Q: The target is a DUF2344 domain-containing protein from an Omnitrophica bacterium: MQKLIVRYSKTGLMIYISQLDLLRVFQRALRRAQLPFVLTKGFNPHPKISFKRALKLGVESYDEEATFYLETPMEPELFRQKIQAQLPEGIKILSVKSEFL

The starting nanobody, numbered sequentially along its chain, is: QVQLQESGGGLVQAGGSLRLSCAASGNLASILVVGWYRQAPGKEREFVAAILNSGRTHYADSVKGRFTISRDNAKNTVYLQMNSLKPEDTAVYYCASSETPYWGQGTQVTVSS

Co-folded model of the target and the binder:
């Protein structure tokens, strides 16, 4: 299992989405990019994602952070490129760091 | 890719009403957020209103209580109902979405005193 620490910006119309909307944006992007994401447990498994902070509505931000979990290790820049291609306008991946523990 | 087209602008007297349309070329229901912006001559483009696919809405303080954003998924159209119009509402109005990376030509709204 690989942890990817992802920093991203949230701008434009994306400043008005809820925390749940943002989670779903990332989960859809992972599925559409066919990335080897870790699933949550339960009847309705979803791609596992953790957020560092609660989302502030109506505010542009350039220092957001989320953690993504992959079953199979991936090069961070390849992850950035593949997920960015599936993200809407106003969400930009700024950096990706791999953590193996 | 979904495209958006603005229409419904015109000349109206202060205190009047106007309804703008933002027609989507594809499935509007799949678009997470659609918004209206406006730009007066010599000023920066500013946010007016947004509507999410959930129906949740957001407004700039300057238009709250006067403007209403709505969506009709059957017609693939987002509307901006503008009531109690003021001369400072004069601008070119643009619609945009989370799925469109560009600005169209917009629709001119002119409010005379």
């Amino acid at each position: 299992m690989q942890k990817l620490i992802v920093r991203y910006s949230k701008t434009g119309l994306m400043i008005y989405i809820s925390q749940l909307d943002l989670l779903r944006v990332f989960q859809r992007a992972l599925r559409r990019a066919q990335l080897p994401f870790v699933l949550t447990k339960g009847f309705n498994p979803h791609p596992k994602i953790s957020f560092k902070r609660a989302l502030k509505l109506g505010v542009e931000s350039y220092d957001e952070e989320a953690t993504f979990y992959l079953e199979t290790p991936m090069e961070p820049e390849l992850f950035r490129q593949k997920i960015q291609a599936q993200l809407p306008e106003g969400i930009k991946i700024l950096s990706v760091k791999s953590e193996f523990l | 890719q979904v495209q958006l087209q603005e229409s419904g602008g015109g000349l109206v007297q202060a205190g009047g009403s106007l309804r703008l349309s933002c027609a989507a070329s594809g499935n509007l229901a799949s678009i997470l957020v659609v918004g209206w912006y406006r730009q007066a001559p010599g000023k920066e483009r500013e946010f007016v209103a947004a509507i999410l696919n959930s129906g949740r809405t957001h407004y700039a303080d300057s238009v709250k209580g006067r403007f209403t954003i709505s969506r009709d998924n059957a017609k693939n159209t987002v509307y901006l109902q503008m009531n109690s119009l003021k001369p400072e509402d004069t601008a070119v109005y643009y619609c945009a979405s989370s799925e469109t990376p560009y600005w169209g030509q917009g629709t001119q709204v002119t409010v005379s005193s």

How does it sit?

A: Every structure here is a model, so each effect on binding is a prediction rather than a measurement. The binder's Val33 and Tyr37 rest on target Leu13, Leu32 and Leu52 on target Ile17, and Phe47 and His58 on target Tyr16, with His58 also reaching Leu57. In CDR3, Ser98 forms a backbone-to-backbone hydrogen bond with target Glu89, which Pro101 also touches. This design is the current lead.

Q: What happens with the binder substitutions G35F and S98T?

A: Gly35 grazes target Leu13, and Ser98 bonds to Glu89. Predicted affinity falls sharply, and no reliable complex emerges. A ring may not fit where glycine sits, though threonine could share the blame.

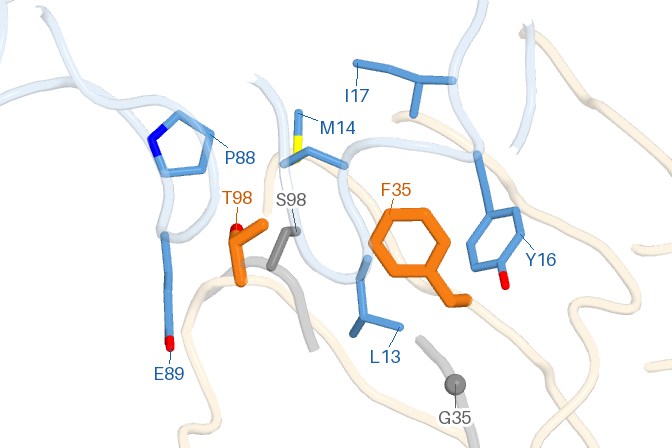
G35F and S98T near target Leu13 and Glu89, with old side chains gray, new ones orange and target residues blue. Here and below, any dashes link polar atoms that lie close in one sampled model; some don't hold up in repeat predictions, and the text doesn't count them.

Q: And L52Y with S97F?

A: Leu52 lies against target Ile17, while Ser97 brushes Leu13. Predicted affinity falls steeply, leaving the placement uncertain. Two added rings may crowd this patch.

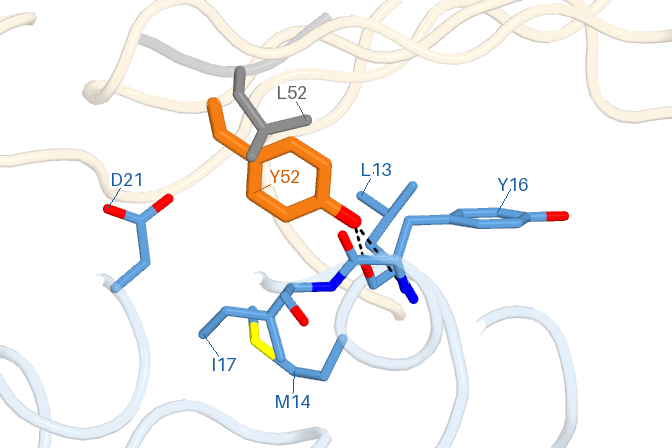
L52Y beside target Tyr16 and Ile17.

Q: What about S98Y and P101R?

A: Both original residues meet target Glu89, and predicted affinity falls when they are replaced. Tyr98 leans on target Met14 and Pro88 without the backbone bond, and Arg101 hardly reaches Glu89. The new packing apparently cannot make up for that.

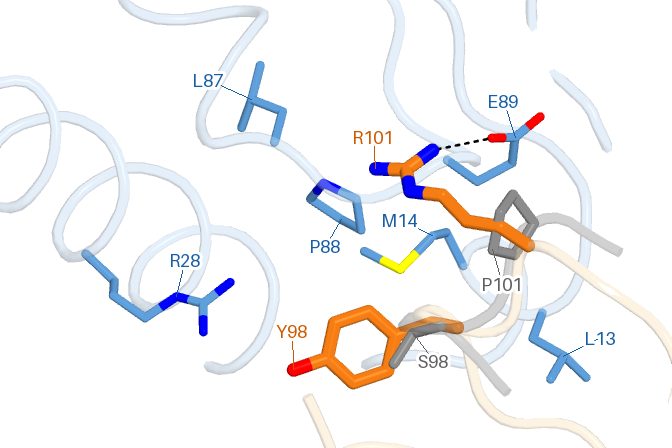
S98Y and P101R near target Met14, Pro88 and Glu89.

Q: How do A50Y and H58I fare?

A: Ala50 skims target Leu13 and Tyr16; His58 covers Tyr16 and Leu57. There is a large fall in predicted affinity, with no dependable pose. Tyrosine may be too big, or the flat histidine ring may be missed.

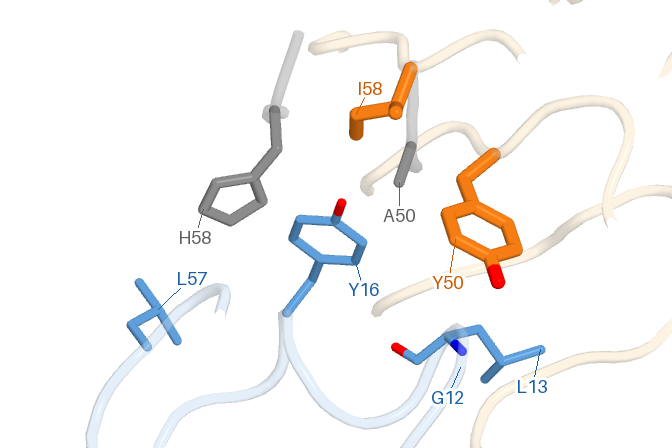
A50Y and H58I near target Leu13, Tyr16 and Leu57.

Q: And L32M with A50L?

A: Leu32 touches target Ile17, and Ala50 only just meets the target. Predicted affinity falls. Met32 shifts to target Asp21 and Val25, and Leu50 presses on Leu13 and Tyr16, but binder His58 loses target Leu57. The extra bulk may nudge the binder aside.

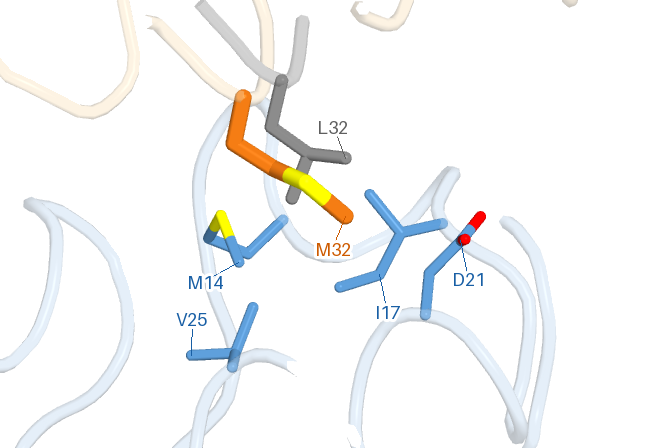
L32M with target Ile17, Asp21 and Val25.

Q: What do L32R and G35S do?

A: They alter the contact with target Ile17 and the glycine by Leu13. Predicted affinity falls a long way, and the binder finds no clear seat. Arginine could be repelled by target Arg24 and Arg28, or even serine may crowd position 35.

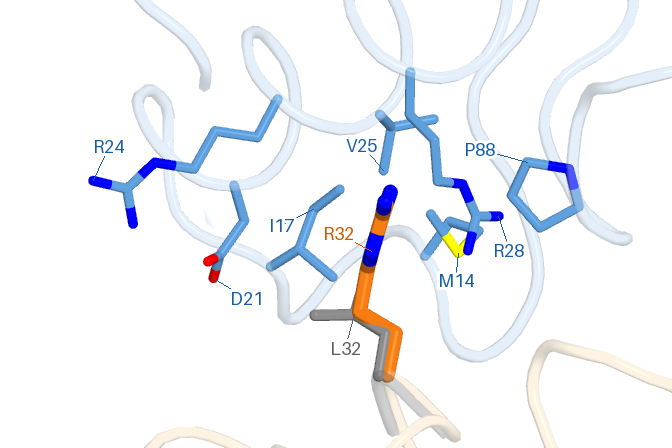
L32R laid onto the earlier design's pose, near target Asp21, Arg24 and Arg28.

Q: What about V33I and P101R?

A: Val33 sits on target Leu13, and Pro101 on Glu89. Predicted affinity rises, making this the current lead. Ile33 keeps Leu13, and Arg101 now forms a salt bridge with Glu89. Fuller hydrophobic packing and the charge pair may both help, though arginine was not enough alongside Tyr98.

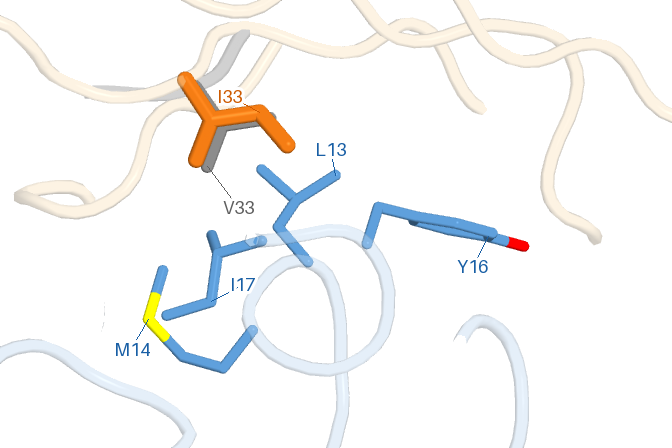
V33I beside target Leu13, Tyr16 and Ile17.

Q: And A29S with N53D?

A: Neither original residue contacts the target consistently. Predicted affinity is essentially unchanged, so the current lead stays. Ser29 remains clear of the target, while Asp53 approaches the like-charged target Asp21 at no evident net cost.

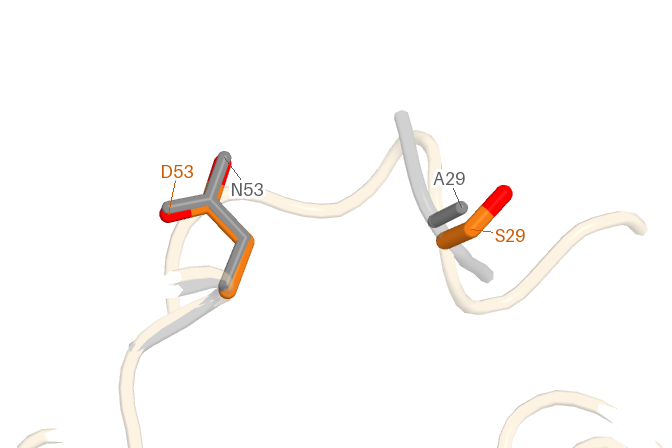
A29S and N53D, with no target residue close enough to draw.

Q: How does N53D do with S98D?

A: Asn53 has no regular partner, and Ser98 bonds to target Glu89. Predicted affinity falls. Asp98 keeps that bond and touches target Pro88, while Asp53 grazes Arg28. Binder Leu32 loses a contact with target Asp21, and Arg101 its packing on Glu89, which may account for the fall.

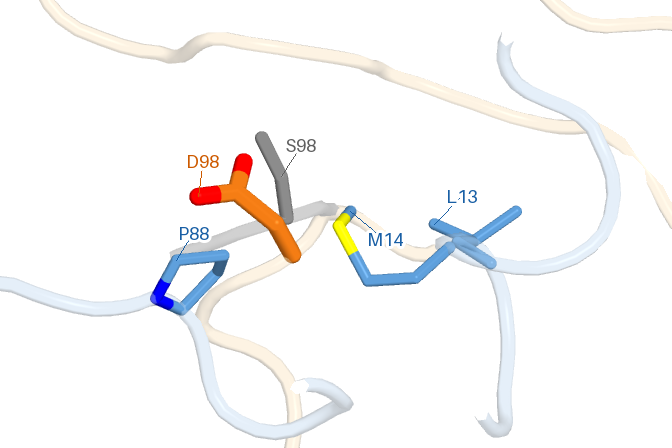
S98D near target Leu13, Met14 and Pro88.

Q: What about H58I and S98L?

A: In the current lead, His58 touches target Tyr16 and Leu57 and hydrogen-bonds to the Tyr16 backbone; Ser98 holds Glu89. Predicted affinity falls heavily. Ile58 retains only the Tyr16 packing, and Leu98 trades its bond for target Leu13, Met14 and Pro88. Those greasy contacts seem poor compensation.

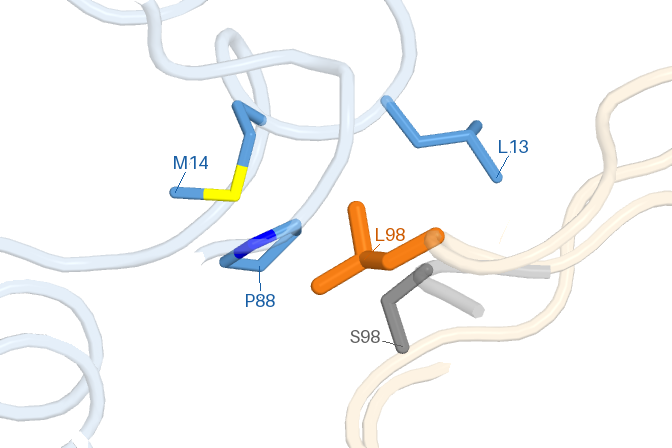
S98L with target Leu13, Met14 and Pro88.

Q: And L52F with R56T?

A: Leu52 meets target Ile17, and Arg56 hydrogen-bonds to the Tyr16 backbone. The fall in predicted affinity is large, and the pose is unresolved. A ring at 52 may again be too bulky, and threonine is probably too short for arginine's bond.

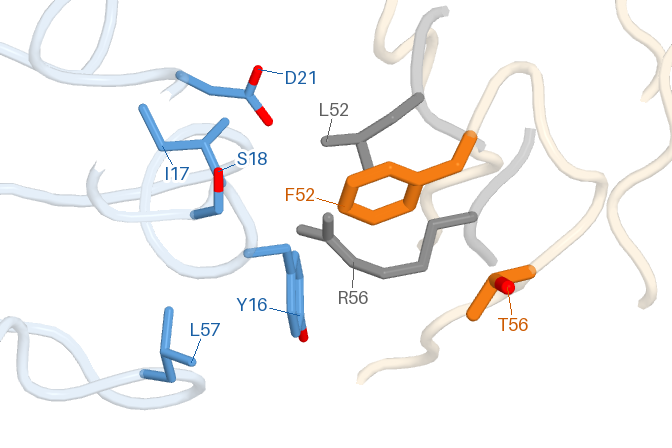
L52F and R56T near target Tyr16 and Ile17.

Q: What comes of I33S and R56N?

A: Ile33 covers target Leu13, and Arg56 reaches the Tyr16 backbone. Predicted affinity falls sharply, without a trustworthy complex. Shortening both side chains plausibly removes two supports at once.

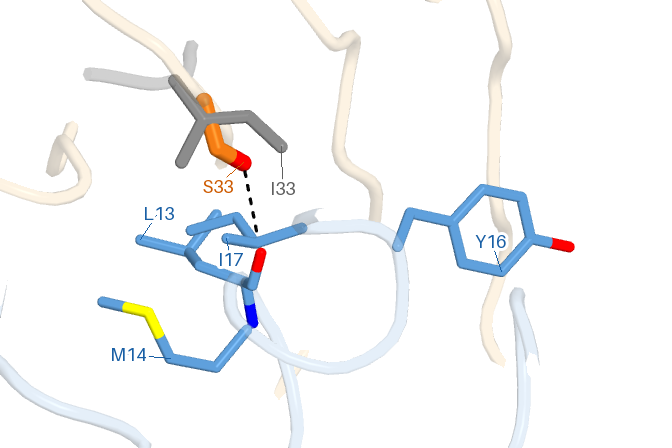
I33S near target Leu13, Tyr16 and Ile17.

Q: And I33H with T100L?

A: Ile33 lies on target Leu13, while Thr100 brushes Glu89. Predicted affinity falls far, and no convincing arrangement appears. Like serine, histidine may be too polar for this patch, although Leu100 could contribute.

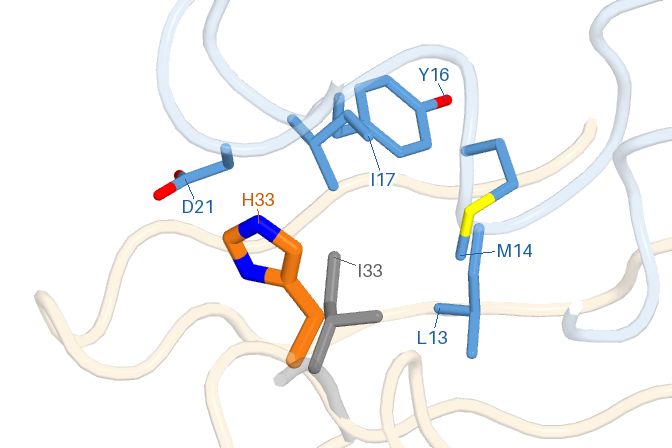
I33H near target Leu13, Tyr16 and Ile17.

Q: What about L52Q with S98D?

A: Leu52 rests on target Ile17, and Ser98 bonds to Glu89. Predicted affinity rises, and this design becomes the current lead. Gln52 hydrogen-bonds to the target Tyr16 backbone. Asp98 touches target Met14 and engages Arg28 through a salt bridge and a backbone hydrogen bond. Binder Ile33 gains target Tyr16 and Ile17, though Leu32 loses Ile17 and His58 loses Leu57 and its hydrogen bond. Since Asp98 sat differently alongside Asp53, its value probably depends on a pose that reaches Arg28.

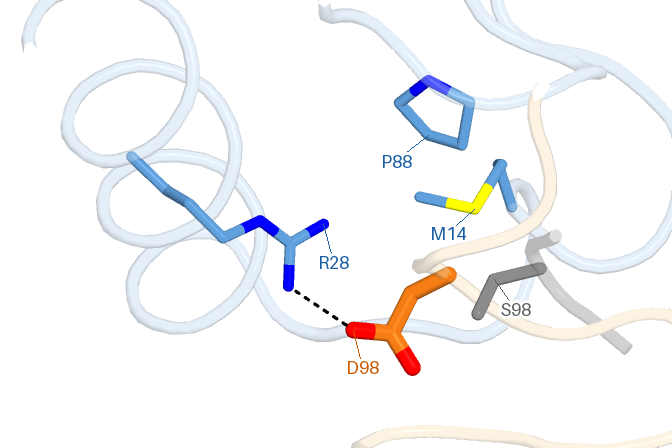
S98D with target Met14, Arg28 and Pro88.

Q: How do G35S and R101F fare?

A: Gly35 skims target Leu13; Arg101 now touches Gln86 and bonds to the Ala85 backbone. Predicted affinity falls steeply, with the binder's position in doubt. Phenylalanine's side chain cannot donate a hydrogen bond, and serine may again lack room.

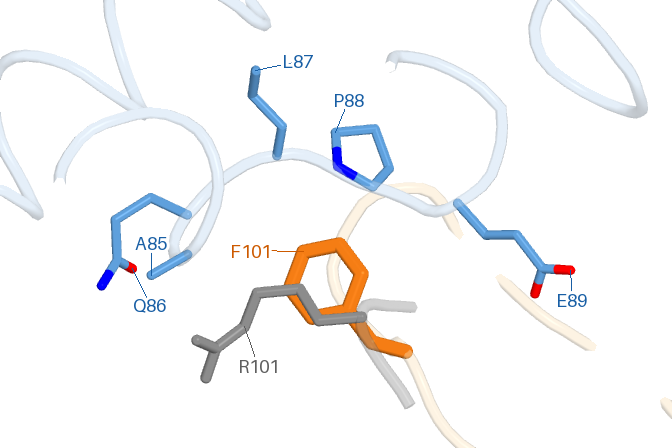
R101F near target Ala85, Gln86 and Glu89.

Q: And L32Y with H58F?

A: Leu32 contacts target Asp21, and His58 contacts Tyr16. Predicted affinity rises, so both substitutions enter the current lead. Tyr32 spreads across target Asp21, Arg24 and Val25, Phe58 spans Tyr16 and Leu57, and binder Ala50 settles against Tyr16. Broad, flat rings appear to suit both surfaces.

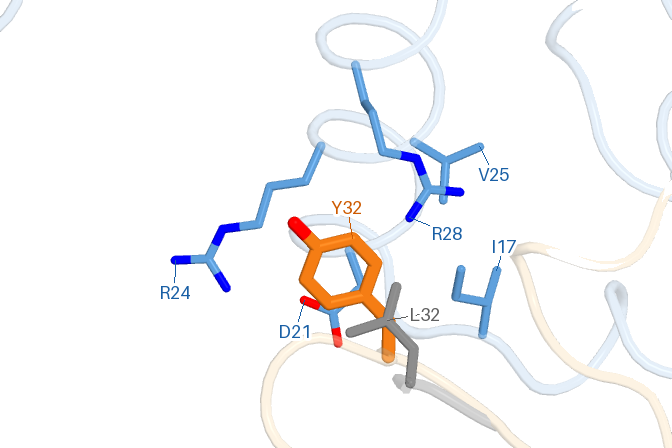
L32Y with target Asp21, Arg24 and Val25.

Q: What about Y32L with N53D?

A: Tyr32 covers that stretch of target helix, and Asn53 grazes Asp21. Predicted affinity falls. Leu32 keeps only Asp21, Asp53 brings a like charge near it, and binder Ala50 loses target Tyr16. As N53D was tolerated with Ser29, the missing ring is the likelier cause, though repulsion may add to it.

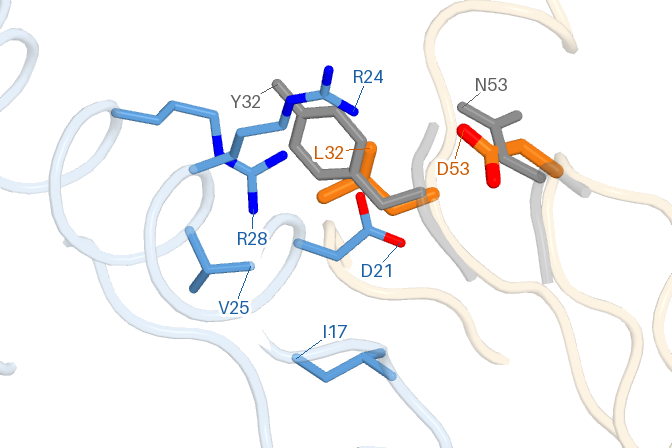
Y32L and N53D near target Asp21, Arg24 and Val25.

Q: And G35E with D98S?

A: Gly35 lies just by target Leu13, while Asp98 touches Met14 and Val25 and pairs with Arg28. Predicted affinity falls greatly, and no credible pose remains. Serine cannot form the salt bridge, and glutamate probably forces a charge into a tight hydrophobic spot.

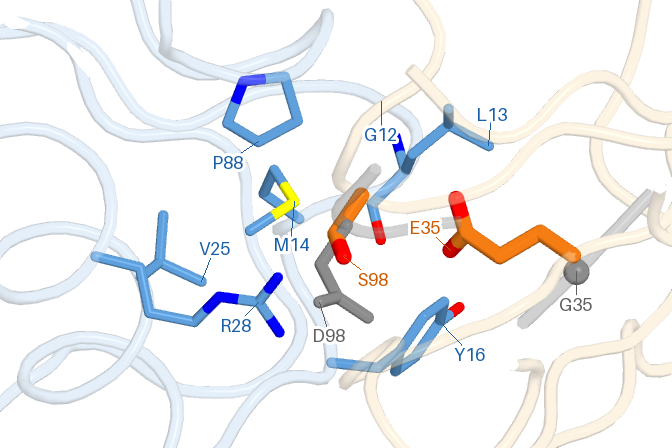
G35E and D98S near target Leu13, Met14 and Arg28.

Q: Which design is best overall?

A: The one carrying L32Y, V33I, L52Q, H58F, S98D and P101R. Its modeled interface is confident, and its predicted affinity is far above the start's: QVQLQESGGGLVQAGGSLRLSCAASGNLASIYIVGWYRQAPGKEREFVAAIQNSGRTFYADSVKGRFTISRDNAKNTVYLQMNSLKPEDTAVYYCASDETRYWGQGTQVTVSS

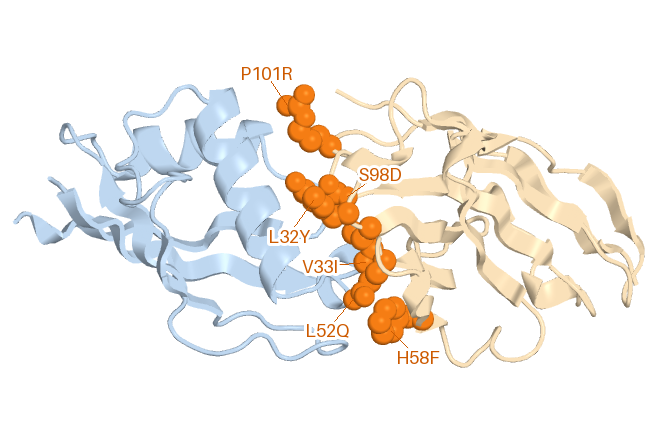
The final complex, with the target pale blue, the binder pale orange and side chains that differ from the start as orange spheres.

Q: What does this target want from a binder?

A: The predictions favor hydrophobic cover for target Leu13, Tyr16, Ile17 and Leu57, supplied by binder Ile33, Tyr37, Phe47, a small Ala50 and an aromatic Phe58. They also favor a hydrogen-bonding glutamine at 52 for the target Tyr16 backbone, and tyrosine at 32 across the helix bearing Asp21, Arg24 and Val25.

In CDR3, acidic Asp98 and Glu99 pair with target Arg28, and Glu99 also with target Arg32. Binder Thr100 makes the backbone bond to target Glu89, and a long hydrogen-bond donor, Arg101, reaches the target Ala85 backbone.

The predictions argue against replacing binder Gly35, shortening Arg56, or placing polar residues at 33, bulk at 50, rings at 52, isoleucine at 58 or large hydrophobic side chains at 98. Because the substitutions come in pairs, each single-position preference remains an inference.